The target is a thioesterase from Balneolaceae.

Target sequence: MIRPEYNKSLFPHWSTLPIRFRDLDPLNHVNNAIFSTYYEEARIEFIQEVNKLASELKNGYSFVLANIEIEFIRPVEYPNNILIGTGIKSLGNSSITSFQAIYTGDEKKLVSVAEAHGVWFDLSKQRPTKIPDIPDTEKYMLSNSLFE

Starting minibinder sequence: MRRVVLLEEDAEDLSPSTVALAEAVKRQNRRVGLSPPPVVVVEVDDDGDGYHQRVKIHPFLSYEDAERFADELRR

All structures and binding outcomes here are computed predictions, not measurements.

Problem: What is the predicted verdict on the binder mutations p.Gln28Glu, p.Asn29His and p.Leu34Lys?

Solution: Detrimental. In binder helix 2, Glu28 forms a salt bridge with target Arg43 but puts negative charge beside target Glu40. Hydrogen bonds from binder Gln28 and Asn29 to the target backbone at Ser36 and Leu65 disappear. In the following loop, Lys34 loses leucine's hydrophobic contacts with target Val64 and Phe121. Any of these could contribute. The starting design remains the parent sequence, the best so far, on which the next round builds.

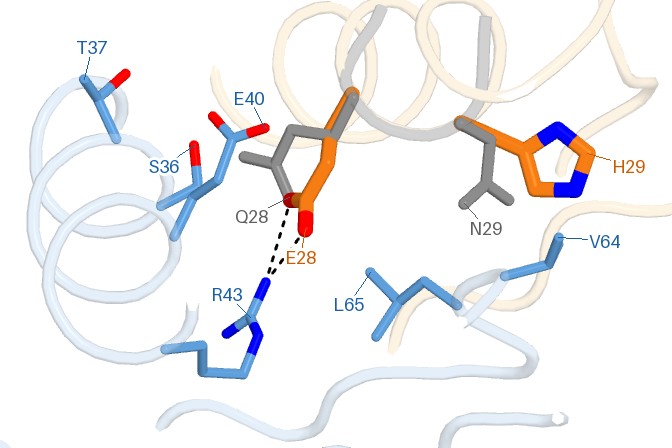
Mutations p.Gln28Glu and p.Asn29His near target Glu40, Arg43 and Leu65, with old side chains gray, new ones orange and target residues blue. These views use one predicted model apiece and draw its polar contacts as dashes; the text counts only contacts that most of the models share.

Problem: Would p.Arg31Ala, p.Leu34Gln and p.Arg54Leu be a gain or a loss for binding?

Solution: A large predicted loss. Binder Arg31 in helix 2 and Arg54 in strand 3 give up salt bridges to target Glu40 and Glu69, respectively. Binder Gln34 trades hydrophobic packing for a hydrogen bond to target Gln126, probably poor compensation.

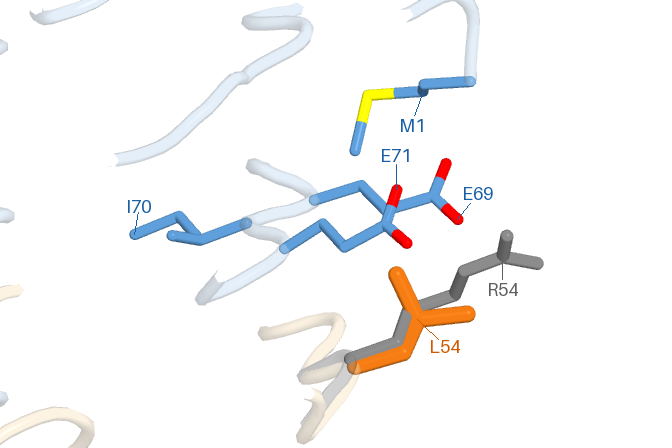
Mutation p.Arg54Leu beside target Glu69 and Glu71.

Problem: Tell me if p.Lys56Glu compromises binding.

Solution: Yes, predicted binding is compromised. Lys56 in binder strand 3 lies against target Asn67 and Glu69. Glutamate keeps only the Glu69 contact and brings two negative charges together, so repulsion is the likely cause.

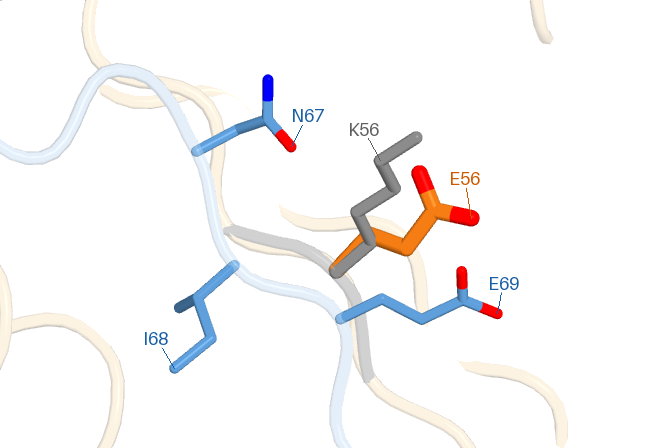
Mutation p.Lys56Glu beside target Asn67 and Glu69.

Problem: Tell me whether p.Ser35His leaves binding better or worse than with the parent sequence.

Solution: Neither; modelled binding looks about equal. This binder loop position hydrogen-bonds to target Gln126 through its backbone, which histidine preserves. Added packing against Gln126 brings no evident benefit, and the parent sequence stays.

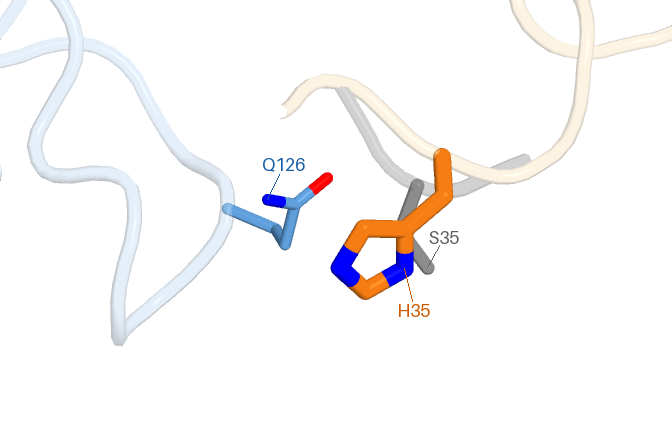
Mutation p.Ser35His beside target Gln126.

Problem: Rank p.Ala24Asp against the parent sequence: which binds more strongly?

Solution: The variant is predicted to be stronger. Ala24 in binder helix 2 only grazes target Ser36, whereas aspartate hydrogen-bonds to both Ser36 and Thr37. These bonds apparently outweigh its closeness to the negatively charged target Glu40, whose salt bridge switches from binder Arg31 to Arg27. Binder Leu21 also gains contact with target Ile70. The mutation is carried forward.

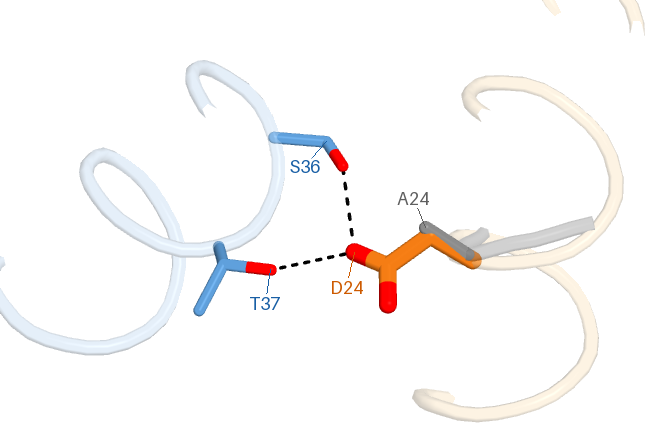
Mutation p.Ala24Asp beside target Ser36 and Thr37.

Problem: What is the verdict on p.Gly33Ala, p.Gln53Glu and p.Ile57Leu?

Solution: Detrimental, in the prediction. In binder strand 3, Glu53 and Leu57 retain backbone pairing with target Phe72 and Ile68. However, binder loop positions 33 and 35 lose their backbone hydrogen bonds to target Gln126. Glycine's flexibility may suit this loop, though the round does not isolate it.

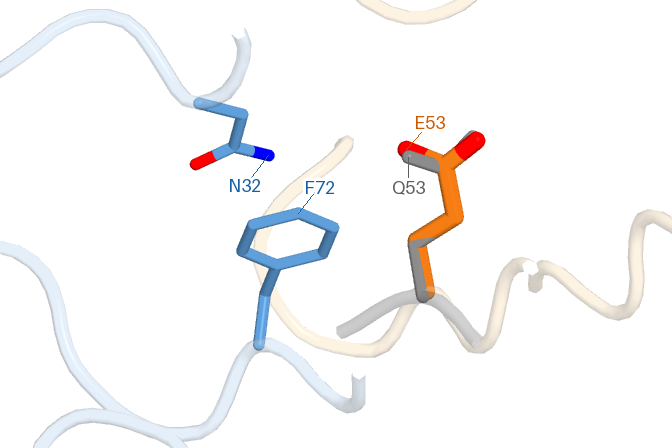
Mutation p.Gln53Glu near target Asn32 and Phe72.

Problem: Would p.Gln28Glu, p.Gly33Ala and p.Gln53Ser be a gain or a loss?

Solution: A large loss in computed binding. Binder Glu28 again brings like charge to target Glu40, which loses its salt bridge with binder Arg27. In the binder loop, Ala33 leaves target Gln126, and Leu34 leaves target Val64 and Phe121. Binder Ser53 keeps its backbone pairing, making the helix and loop likelier sources of trouble.

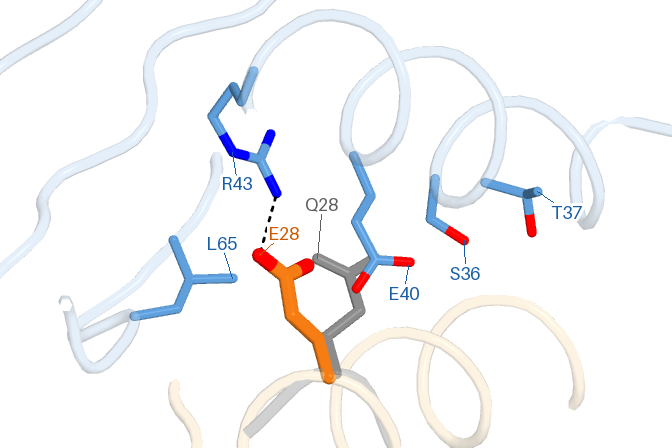
Mutation p.Gln28Glu near target Ser36, Glu40 and Arg43.

Problem: Tell me if p.Val32Ala, p.Gln53His and p.Arg54Asn compromise binding.

Solution: No, predicted binding is intact and about unchanged. Ala32, ending binder helix 2, replaces packing against target Ser62 with a backbone hydrogen bond. Binder His53 maintains backbone pairing with target Phe72, and binder Asn54 exchanges a salt bridge to target Glu69 for a hydrogen bond. These trades seem to balance, and none is kept.

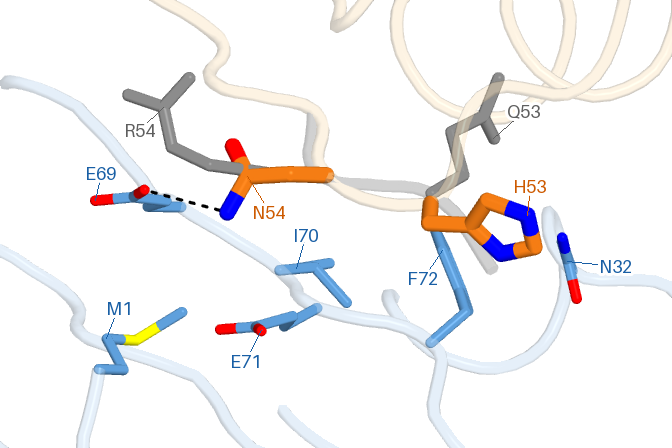
Mutations p.Arg54Asn and p.Gln53His near target Glu69, Glu71 and Phe72.

Problem: Tell me whether p.His58Phe, p.Pro59Leu and p.Asp71Glu leave binding better or worse.

Solution: Better, according to the model. Unlike proline, Leu59 in binder strand 3 has a backbone NH to donate. It forms a backbone hydrogen bond with target Ala66 and adds packing against target Leu65. Binder Phe58 touches target Asn67 as histidine did, while position 71 in binder helix 3 has no lasting target contact with either side chain. The salt bridge to target Glu40 also returns to binder Arg31. Extended strand pairing is a plausible explanation, although no mutation is tested alone. All three join the parent sequence.

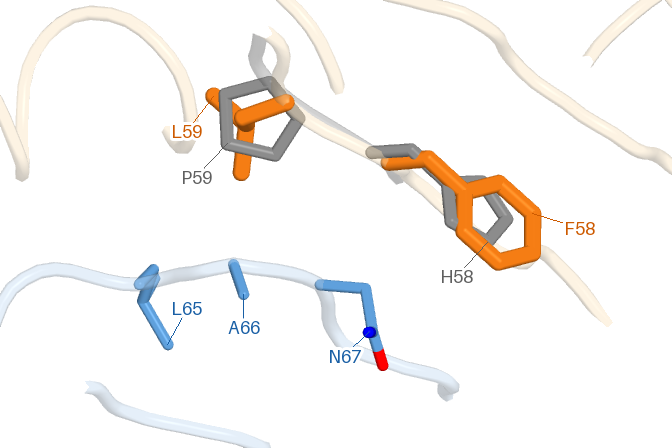
Mutations p.Pro59Leu and p.His58Phe beside target Leu65, Ala66 and Asn67.

Problem: Rank the variant with p.Ala20Val, p.Arg31Tyr and p.Gly33Met against the parent sequence: which binds more strongly?

Solution: The parent sequence is predicted to. Val20 in binder helix 2 gains packing against target Ala33, but binder Tyr31 forfeits the salt bridge to target Glu40, and binder Met33 loses the hydrogen bond to target Gln126. Binder Leu34 also leaves its hydrophobic partners, suggesting a displaced loop.

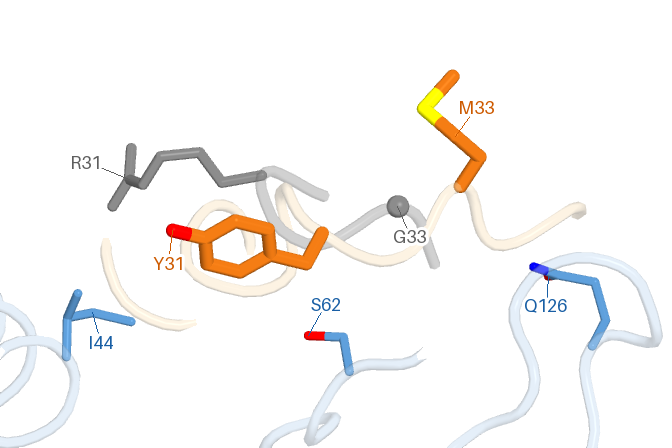
Mutations p.Arg31Tyr and p.Gly33Met near target Ser62 and Gln126, with the old binder overlaid on the new pose.

Problem: What is the verdict on p.Ala20Glu?

Solution: Neutral for predicted binding. The longer side chain on binder helix 2 rests against target Ala33, which alanine hardly reaches, but its carboxylate finds no hydrogen bond or salt bridge across the interface. The position seems peripheral, and alanine stays.

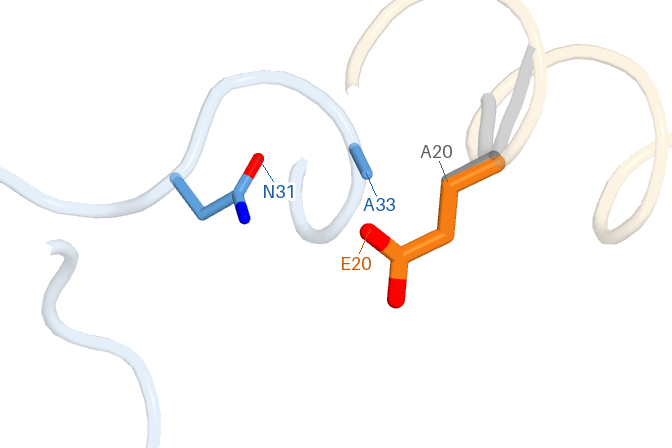
Mutation p.Ala20Glu near target Asn31 and Ala33.

Problem: Would p.Val32Ala alone be a gain or a loss?

Solution: Neither one, in the model. Binder Ala32 again swaps packing for a backbone hydrogen bond to target Ser62. Binder Leu34 loses target Val64 but retains Phe121, which may be enough to anchor the loop. Valine stays.

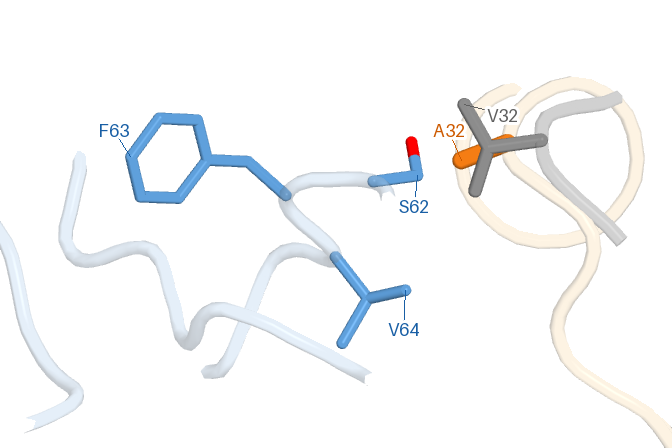
Mutation p.Val32Ala beside target Ser62, Phe63 and Val64.

Problem: Tell me if p.Tyr51Phe, p.Arg54Asn and p.Ile57Leu compromise binding.

Solution: No, computed binding is about the same. Tyr51, in the loop before binder strand 3, hydrogen-bonds to target Asn32 and the Arg74 backbone and packs along target Phe72 to Pro75. Phenylalanine, lacking the hydroxyl, keeps only Pro75. Binder Asn54 adds a hydrogen bond to target Glu69, and binder Leu57 adds packing against target Ile68. These may compensate, but the contacts do not clearly explain the tolerance. The parent sequence is unchanged.

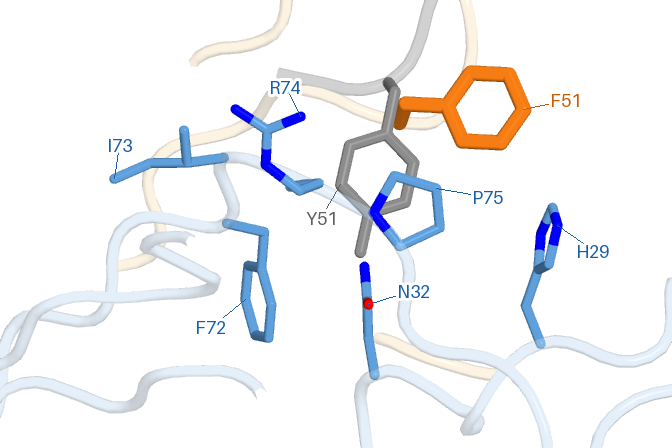
Mutation p.Tyr51Phe near target Asn32, Arg74 and Pro75.

Problem: Tell me whether p.Arg31Pro, p.Tyr51Glu and p.Ile57Arg leave binding better or worse.

Solution: Far worse, by prediction. Binder Pro31 removes a salt bridge to target Glu40 and may distort helix 2, although binder Arg27 takes over that bridge. Binder Glu51 loses all of tyrosine's contacts. Binder Arg57 keeps its backbone pairing and hydrogen-bonds to target Ser36, but lays a charged side chain against hydrophobic target Ile70. Each could be costly.

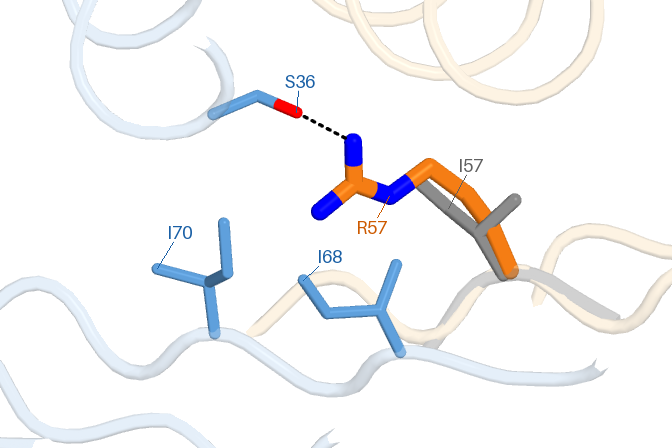
Mutation p.Ile57Arg near target Ser36, Ile68 and Ile70.

Problem: Rank the variant with p.Leu21Ala, p.Gln28Arg and p.Leu34Phe against the parent sequence: which binds more strongly?

Solution: The parent sequence, by a wide predicted margin. Leu21 in binder helix 2 nestles among target Ala33, Ser36, Ile70 and Phe72; alanine reaches only Ala33, probably leaving a cavity. Binder Arg28 gains a salt bridge to target Glu40 and a hydrogen bond to target Thr37, but loses glutamine's bonds to target Ser36 and Arg43. Binder Phe34 keeps leucine's partners, so the helix mutations are the likelier causes.

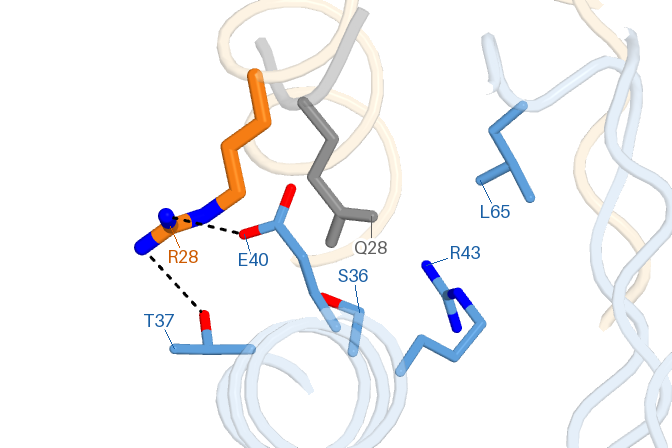
Mutation p.Gln28Arg near target Thr37, Glu40 and Arg43.

Problem: What is the verdict on p.Arg31Met, p.Gly33Ala and p.Ser35Asn?

Solution: Detrimental to modelled binding. Binder Met31 touches target Leu123, leaving the salt bridge with target Glu40 to binder Arg27. Binder Ala33 keeps its backbone bond to target Gln126 this time, but Asn35 does not, and binder Leu34 slips off target Val64 and Phe121. A poorly seated loop may again be responsible.

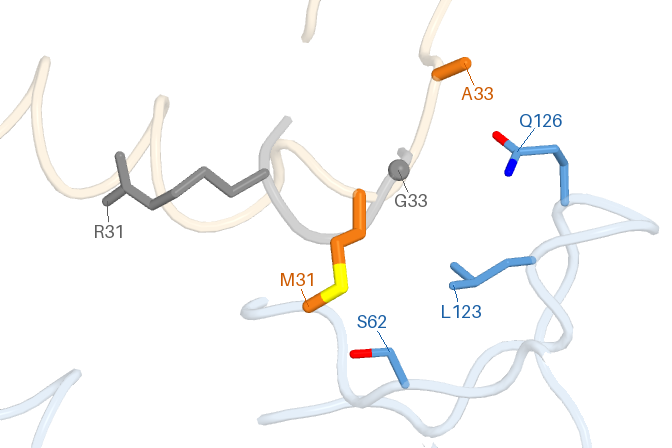
Mutations p.Arg31Met and p.Gly33Ala near target Leu123 and Gln126, with the old binder overlaid on the new pose.

Problem: Would p.Ala20Phe, p.Leu34Asn and p.Lys56Arg be a gain or a loss?

Solution: A predicted loss. Binder Phe20 only brushes target Ala33, and binder Arg56 preserves positive charge beside target Glu69. The polar Asn34 in the binder loop abandons target Val64 and Phe121, while binder Gly33 loses its bond to target Gln126. The missing hydrophobic anchor seems the best explanation.

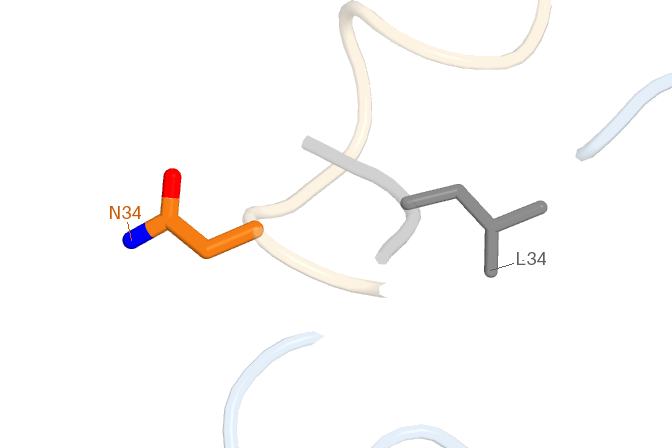
Mutation p.Leu34Asn, with the old binder overlaid on the new pose.

The best design overall carries p.Ala24Asp, p.His58Phe, p.Pro59Leu and p.Asp71Glu. It is predicted to bind better than the starting design, and its interface is modelled with confidence.

Final sequence: MRRVVLLEEDAEDLSPSTVALAEDVKRQNRRVGLSPPPVVVVEVDDDGDGYHQRVKIFLFLSYEDAERFAEELRR

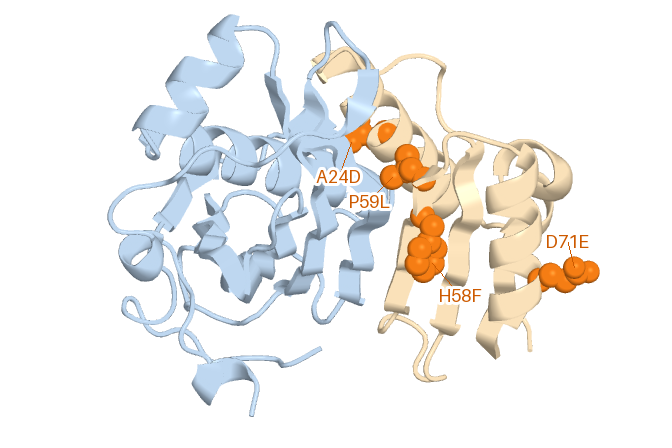
The final complex, with the target pale blue, the binder pale orange and side chains that differ from the start as orange spheres.

The predictions favor a binder that pairs strand 3 with the target backbone from Ala66 to Phe72, through binder positions 53, 55, 57 and 59. Leucine in place of proline at 59 appears to extend that pairing. Binder positions 53 and 54 tolerate some other polar side chains, while 57 seems best kept hydrophobic, and 56 favors lysine over glutamate beside target Glu69. Just before the strand, either tyrosine or phenylalanine appears acceptable at 51.

On binder helix 2, the predictions favor a bulky hydrophobic residue at 21, aspartate at 24 to bond with target Ser36 and Thr37, glutamine at 28, and arginine at 31 facing target Glu40. Binder positions 20 and 32 are more forgiving. In the adjoining loop, the favored pattern is glycine at 33 and a hydrophobic residue at 34 against target Val64 and Phe121. Most of these preferences are inferred from combined mutations, with the clearest single evidence at 24 and 56. The predictions disfavor designs with glutamate at binder position 28 or 56, a shrunken side chain at 21 or a polar one at 34, as well as the combination of proline at 31 with charges at 51 and 57.